Designing a minibinder against a Kitasatospora peptidoglycan-binding domain-containing protein

The target was a peptidoglycan-binding domain-containing protein from Kitasatospora.

Target sequence: MRKPWALRAATLTAGAGAALALTVGSAGAATAPTTVKLGDTGPAVTCIQQALNYSISSGLAVSGSYDQATADAVAKFQPLNHVFIKNSQLPATGIVDAATGDKLYQTVWYDFMLVNPGDNTGRRAWISGSCPTLIPRLPR

Starting binder sequence: GIGSETVTFKSGNEKLELKVEYDEETAEPVRYVIRYSEDDEDFSDDDWKEAKNVSVKDPKGTNKATITWEDEDGETHRKEFTDEN

Backbone model:
């Protein structure tokens, strides 16, 4: 499956290449989790909370703890149509799977690159930092 | 180095491609180019034109996007596309 837009918004030193998850994790062997959901903690959760705040102004505490407020924000985000993302309306599960993680990434990238170009250092830091490799993503 | 990504807008026979070139290390946009057709013809590389002041409005939860840009002659263009399901 090819995405309709920005698969490689930043080279990320190999995160987006043919061996996306494997290349990013080659030095550490760690990979992104398959899902992130209520009760989970850690940097993947921090990344999800930040992306939701950028994407739908959810106002989440960036706590690194996937609480009910985080699950509710994910469920609100998942069915929203996004014109530039093919098949963007996802089931409102409140669980971040690979499709949801890709949609979060694409939405932050789109908002930064096309809607608010060059004026949002937080979105830029998110895209060019570790978050694209820490959250669940579809394989390339 | 310089990365690029192309976004496609299409409604009926009307289509527009927007390419963003960006600094791969910082993710900063460097250059925008646009090509546009109202009769669904295939694009060629010669169809790319420089664009400035590019702005996209995409109200989330809708099926519409509006692209505004300034062409090489300094004229402003505005096009609206509907996502056809």
């Amino acid at each position: 499956m090819r995405k309709p837009w920005a698969l490689r918004a930043a080279t990320l030193t190999a995160g987006a290449g043919a061996a996306l998850a494997l290349t990013v994790g080659s030095a550490g062997a760690a990979t992104a989790p398959t899902t992130v959901k209520l009760g989970d903690t850690g940097p993947a959760v921090t990344c999800i909370q930040q992306a939701l705040n950028y994407s739908i102004s959810s106002g989440l505490a960036v706590s690194g703890s996937y609480d009910q407020a985080t699950a509710d924000a994910v469920a609100k985000f998942q069915p929203l149509n996004h014109v530039f993302i093919k098949n963007s309306q996802l089931p409102a599960t409140g669980i971040v799977d690979a499709a949801t993680g890709d949609k979060l990434y694409q939405t932050v990238w789109y908002d930064f690159m096309l809607v608010n170009p060059g004026d949002n250092t937080g979105r830029r830091a998110w895209i060019s930092g570790s978050c694209p490799t820490l959250i669940p993503r579809l394989p390339r | 180095g310089i990365g690029s990504e192309t976004v496609t807008f299409k409604s009926g026979n009307e289509k527009l491609e927007l390419k963003v070139e960006y600094d791969e290390e910082t993710a900063e946009p460097v250059r925008y180019v646009i090509r546009y057709s109202e009769d669904d013809e295939d694009f060629s590389d010669d169809d790319w034109k420089e664009a400035k002041n590019v702005s996209v409005k995409d109200p989330k939860g809708t099926n519409k996007a509006t692209i505004t840009w300034e062409d090489e002659d300094g004229e402003t263009h505005r096009k609206e596309f509907t996502d056809e399901n």

All structures and effects described here come from a structure prediction model rather than from measurement, and real binding may differ.

The first variant, p.Glu5Val + p.Glu24Met + p.Tyr32Leu, decreased predicted affinity sharply. In the starting design, our initial reference, binder Glu5 rested against target Trp109, Tyr32 hydrogen-bonded to the backbone of target Met113, and Glu24 had no consistent partner. The variant could not be placed on the target with confidence. Leucine cannot make tyrosine's side-chain hydrogen bond, which may have mattered, but any of the three mutations could have been responsible.

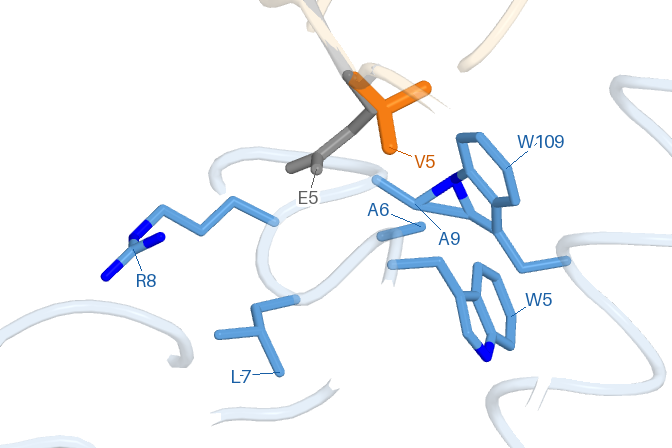
Binder p.Glu5Val laid onto the earlier pose near target Trp5 and Trp109, with the old side chain gray, the new one orange and target residues blue. Only one of the repeated predictions is pictured each time, with dashes for its possible hydrogen bonds; the text follows the consensus of the predictions, so the two can differ.

With p.Glu25Val + p.Glu28Tyr + p.Lys64Gln, predicted affinity was essentially unchanged. Binder Glu28, in a loop, had formed a salt bridge with target Arg124; tyrosine gave up the charge pairing but still lay against the arginine. Binder positions 25 and 64 only grazed target Ser128 and Val83, respectively, before and after.

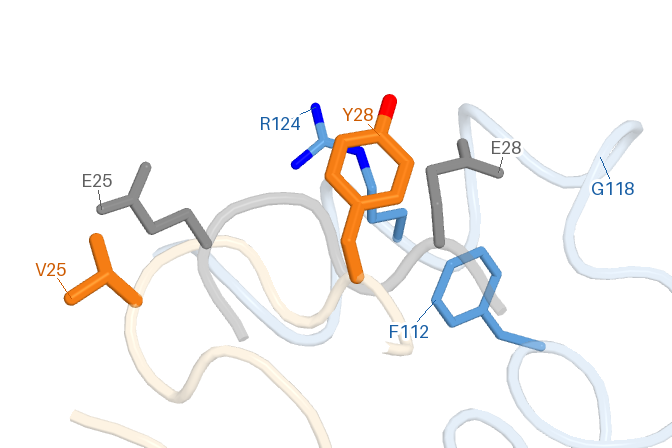
Binder p.Glu28Tyr and p.Glu25Val, with target Phe112, Gly118 and Arg124.

On its own, p.Glu28Ile also left predicted affinity about level. Isoleucine lost the salt bridge and nearly all contact with target Arg124. That ion pair therefore seemed to contribute little, as is common for charges that water can readily solvate.

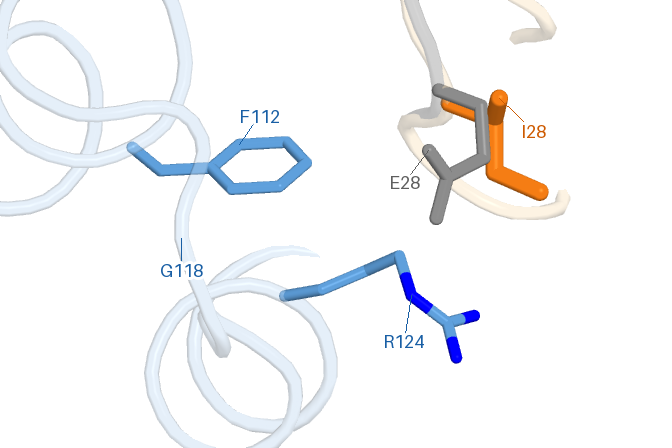
Binder p.Glu28Ile, with target Phe112, Gly118 and Arg124.

Next, p.Phe9Leu increased predicted affinity and became the reference. Both residues, on the binder's first strand, packed against target Phe84. Elsewhere, binder Asp58 gained contact with target His82 and a hydrogen bond to the Phe84 backbone. The smaller leucine may have let this target loop settle more closely against the binder while preserving the hydrophobic contact.

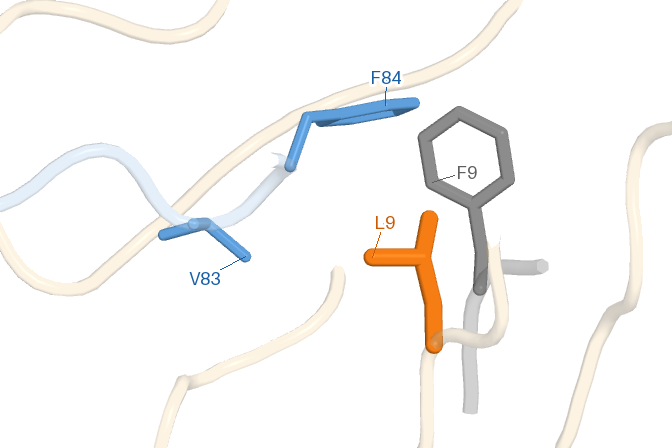
Binder p.Phe9Leu, with target Val83 and Phe84.

Predicted affinity hardly moved with p.Tyr22Trp + p.Thr26Ala + p.Ser55Met, and the reference stayed. On the binder's second strand, tryptophan covered target Trp109 and Met113 just as tyrosine had. Binder Ala26 made a backbone hydrogen bond to target Arg124, which threonine had only brushed, while position 55 remained at the fringe of target Leu114 and Val115.

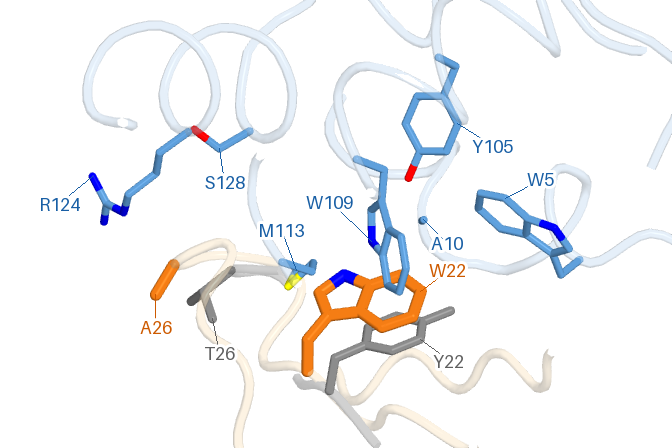
Binder p.Tyr22Trp and p.Thr26Ala, with target residues including Trp109, Met113, Arg124 and Ser128.

The pair p.Ala27Gln + p.Lys60Ile raised predicted affinity, and both mutations were carried forward. Binder Gln27 kept alanine's contact with target Ile127, reached Ser128 and hydrogen-bonded to Trp109. In another binder loop, Lys60 had lain against target His82 and paired with Asp111. Isoleucine lost that salt bridge but packed against Phe77 and Leu80 as well as His82, a largely nonpolar patch suited to a branched hydrocarbon.

Nearby, binder Asp58 let go of target His82 and Val83, while Pro59 gained contact with His82 and Phe84 and a backbone hydrogen bond with Val83. Either mutation, or both, could have supplied the improvement.

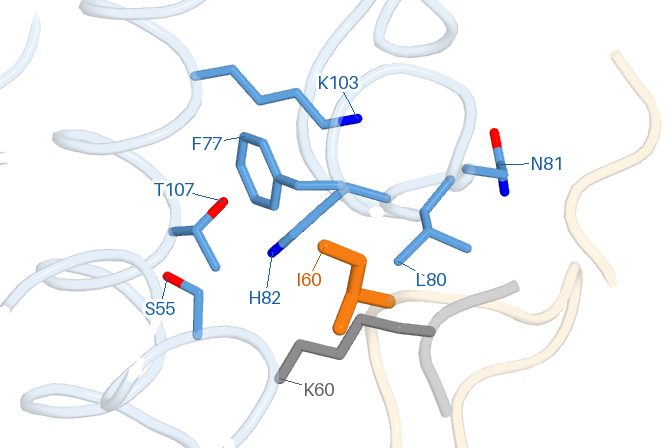
Binder p.Lys60Ile, with target residues including Phe77, Leu80 and His82.

The variant p.Ser4Asp + p.Gln27Phe + p.Pro59Ile made no real difference to predicted affinity. Binder Phe27 traded the hydrogen bond to target Trp109 for packing on Met113, keeping Ile127 and Ser128. Ile59 reproduced proline's contacts, and Asp4 merely skimmed target Arg2. Binder Val7 and Val20 gained contact with target Leu114, while Tyr32 lost it and Val20 left Trp109. These exchanges may have cancelled out.

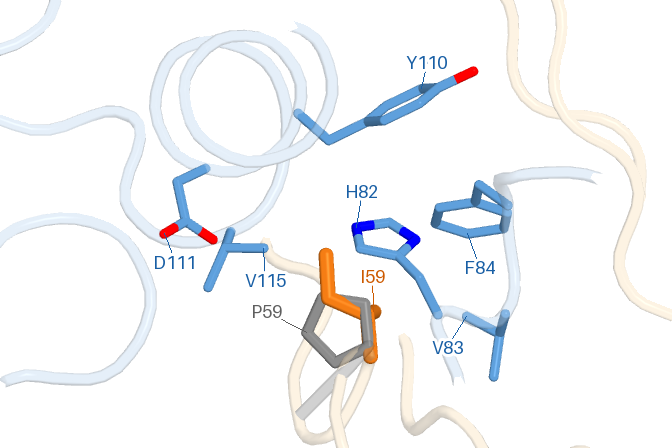
Binder p.Pro59Ile, with target residues including His82, Val83, Phe84 and Val115.

For p.Glu5Phe + p.Ser55Tyr, predicted affinity again held steady. Glu5, on the binder's first strand, had touched target Trp5 and Trp109; phenylalanine lay against Trp109, Tyr110 and Met113. Binder Tyr55 packed on target Val115, which serine had scarcely reached. Neighbouring contacts were reshuffled, including the loss of binder Tyr32 against target Leu114, and the added aromatic surface brought no net benefit.

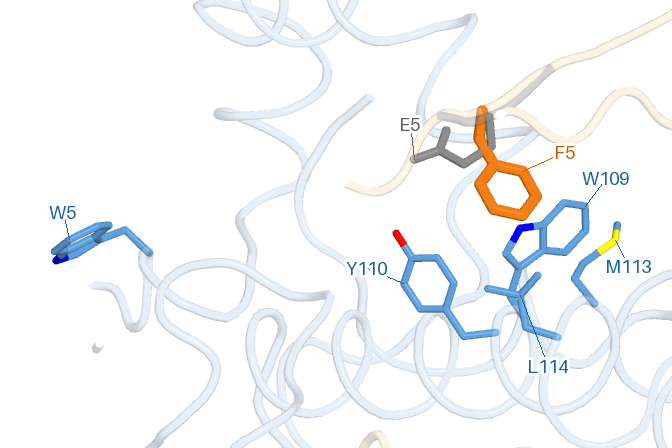
Binder p.Glu5Phe, with target Trp5, Trp109, Tyr110, Met113 and Leu114.

Predicted affinity decreased with p.Thr8Tyr + p.Thr62His. Binder position 8 lost only a glancing contact with target Met1, and His62 retained threonine's backbone hydrogen bond to target Asn81. The larger changes lay elsewhere: backbone hydrogen bonds from binder Val56 to target Leu114 and from binder Pro59 to target Val83 disappeared, while binder Asp58 re-engaged target His82 and Val83. That rearrangement may have been costly, though the local contacts did not explain how it arose.

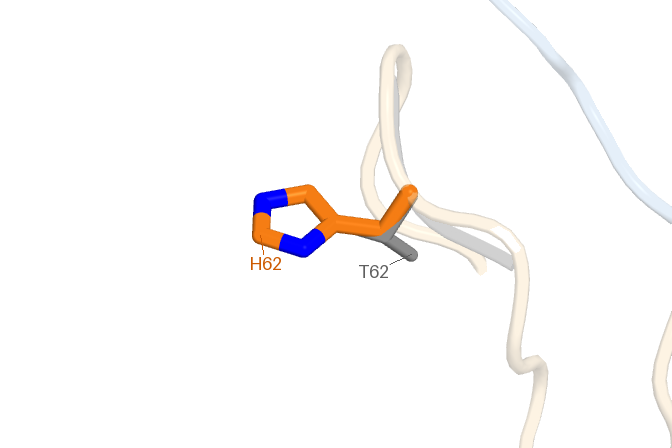
Binder p.Thr62His, with no target residue near enough to be drawn.

With p.Glu17Asp + p.Asp58Ala + p.Thr76Lys, predicted affinity increased, and all three entered the reference. Binder positions 17 and 76 had no consistent target contact in either form. In the binder loop, Asp58 had also lacked a steady partner, whereas alanine packed against target Phe84. A methyl group plausibly suited that aromatic ring better than a carboxylate, although this mutation was never tested alone. The gain came even as binder Pro59 lost its contacts with target His82 and Val83, and Tyr32 its packing on target Leu114.

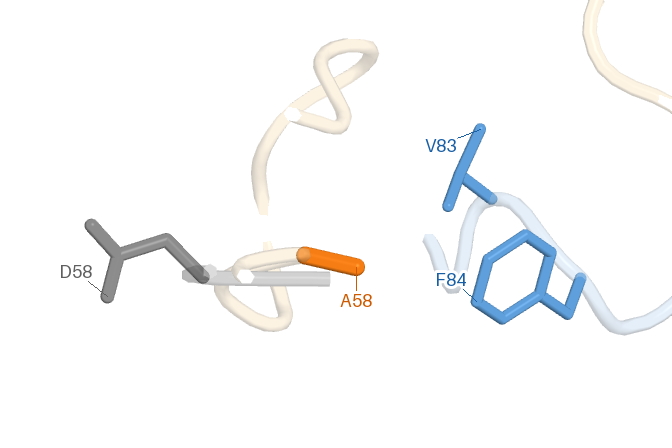
Binder p.Asp58Ala, with the old binder laid onto the new pose beside target Val83 and Phe84.

A large decrease in predicted affinity followed p.Glu5Tyr + p.Thr6Phe + p.Val56Lys. Binder Glu5 by now hydrogen-bonded to target Tyr110 as well as touching Trp109; tyrosine kept both interactions and added packing on Tyr110. Position 6 stayed out of contact. On the binder's fourth strand, Lys56 retained valine's contacts with target Phe84 and Leu114, reached Tyr110 and formed a salt bridge with Asp111. Lost contacts thus did not explain the result. One possibility was the cost of burying a charge among hydrophobic side chains.

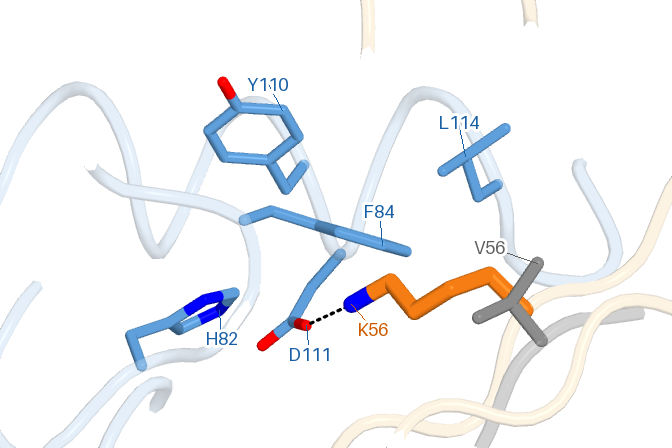
Binder p.Val56Lys, with target His82, Phe84, Tyr110, Asp111 and Leu114.

The combination p.Glu5Asp + p.Ser55Ala was about neutral for predicted affinity. The shorter acid at binder position 5 still touched target Trp109 and hydrogen-bonded to Tyr110. Binder Ala55 lost the hydrogen bond that serine made in this reference to the backbone of target Val115, apparently at little cost.

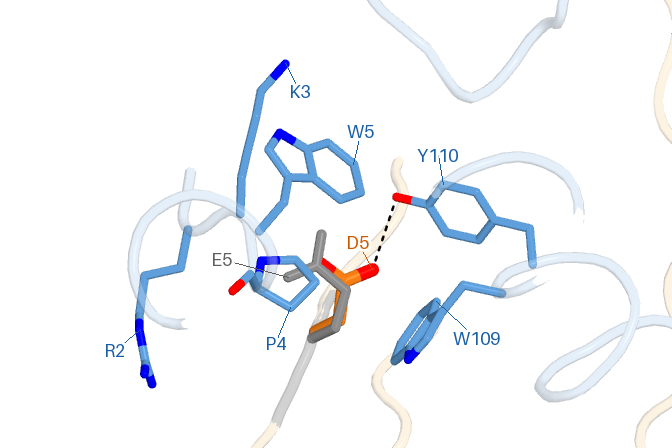
Binder p.Glu5Asp, with target residues including Trp5, Trp109 and Tyr110.

The single mutation p.Glu5Leu lowered predicted affinity. Leucine packed against target Trp109, Tyr110, Met113 and Leu114, but the hydrogen bond to Tyr110 was gone, and binder Leu18 lost its contact with Leu114. The new side chain may have competed with a neighbour for surface that was already covered. Phenylalanine had been tolerated here, with another mutation and in an earlier reference, so the result did not amount to a ban on hydrophobic residues.

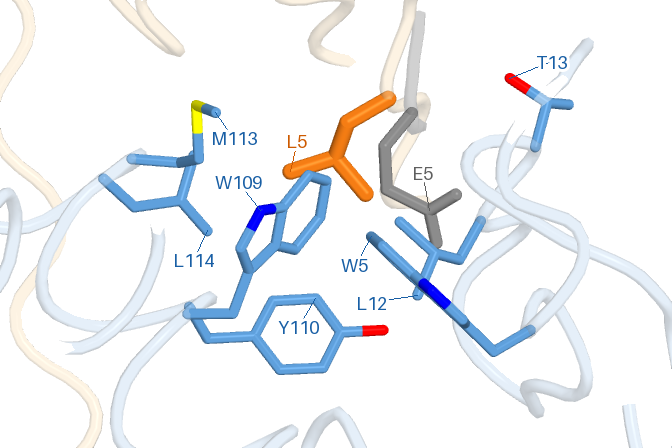
Binder p.Glu5Leu, with target residues including Trp109, Tyr110, Met113 and Leu114.

With p.Val56Ile + p.Ile60Pro, predicted affinity fell steeply. Binder Ile56 preserved valine's packing on target Phe84 and Leu114 and its backbone hydrogen bond. Pro60, however, gave up isoleucine's packing on target Phe77 and Leu80 and only grazed Ser55, Leu80 and Asn81. Proline's short reach and constrained backbone made it the likelier cause, although crowding at position 56 could not be excluded.

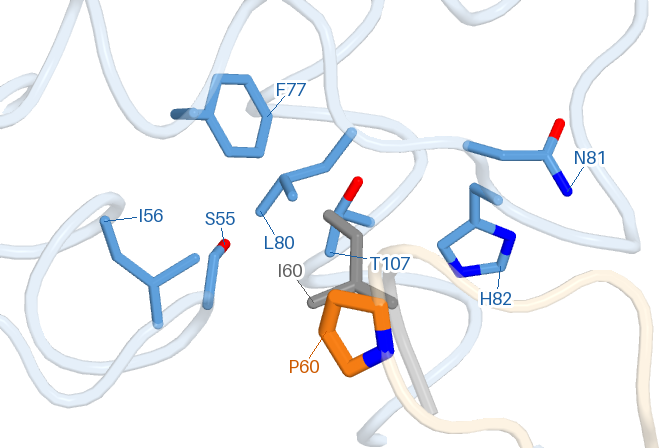
Binder p.Ile60Pro, with target residues including Phe77, Leu80, Asn81 and His82.

The variant p.Glu5Asp + p.Tyr22Ile + p.Asn63Asp also caused a large drop in predicted affinity. Binder Ile22 still touched target Trp109 and Met113, and position 63 remained marginal near target Asn81 and Val83, but the whole pose shifted. Binder Asp5 made no hydrogen bond to target Tyr110, and Gln27 lost its hold on target Trp109 and Ile127. Since Asp5 and Trp22 had each been tolerated earlier, losing the aromatic ring at position 22 was a plausible cause, though the new charge at position 63 was another.

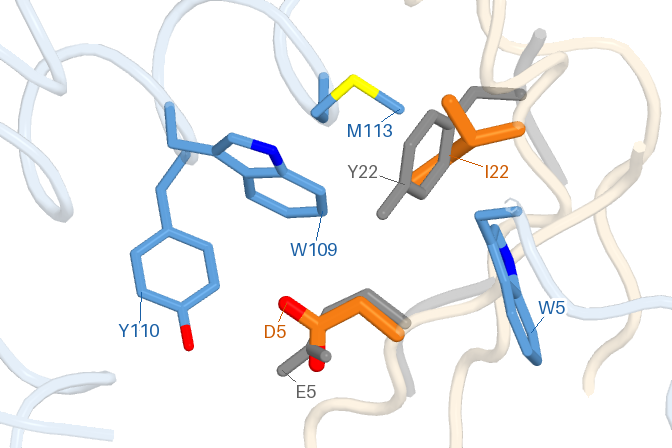
Binder p.Glu5Asp and p.Tyr22Ile, with target Trp5, Trp109, Tyr110 and Met113.

After p.Pro29Tyr, predicted affinity stayed much the same. This binder loop position moved from target Phe112 and Met113 to Pro117, while binder Val20 picked up contact with Met113. One nonpolar contact seemed to replace another, and the reference was retained.

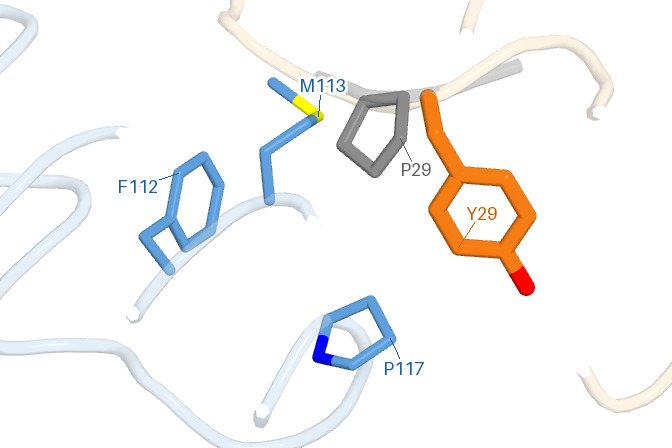
Binder p.Pro29Tyr, with target Phe112, Met113 and Pro117.

The best design overall therefore carried p.Phe9Leu + p.Glu17Asp + p.Ala27Gln + p.Asp58Ala + p.Lys60Ile + p.Thr76Lys. Its predicted affinity was far higher than that of the starting design, and its interface was modelled with confidence.

Final binder sequence: GIGSETVTLKSGNEKLDLKVEYDEETQEPVRYVIRYSEDDEDFSDDDWKEAKNVSVKAPIGTNKATITWEDEDGEKHRKEFTDEN

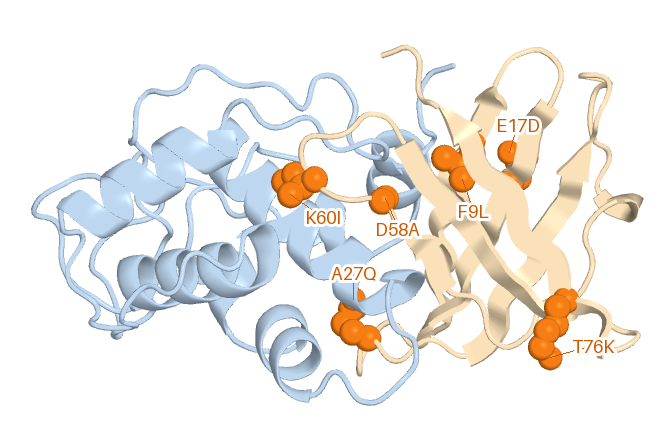
The final complex, with the target pale blue, the binder pale orange and side chains that differ from the start shown as orange spheres.

So what did this target want? The predictions favored compact nonpolar side chains around target Phe84 and Leu114, supplied by binder Val7, Leu9, Leu18, Val56 and Ala58, and a branched hydrophobic residue at binder position 60 against target Phe77 and Leu80. Of the retained mutations, only leucine at position 9 showed its benefit alone. Backbone hydrogen bonds held this side in place, from binder Val56 to target Leu114 and from binder Gly61 and Thr62 to target Asn81.

Along the target helix bearing Trp109, Tyr110 and Met113, the predictions favored an aromatic residue at binder position 22, with hydrogen bonds from an acid at position 5, Gln27 and Tyr32, although phenylalanine was tolerated at 5 and 27. Binder positions 28, 29 and 55 were permissive, and salt bridges to target Arg124 and Asp111 appeared dispensable. The predictions argued against leucine at binder position 5 and, less surely because other mutations accompanied them, against proline at 60, lysine at 56 and the loss of the aromatic ring at 22 or 32.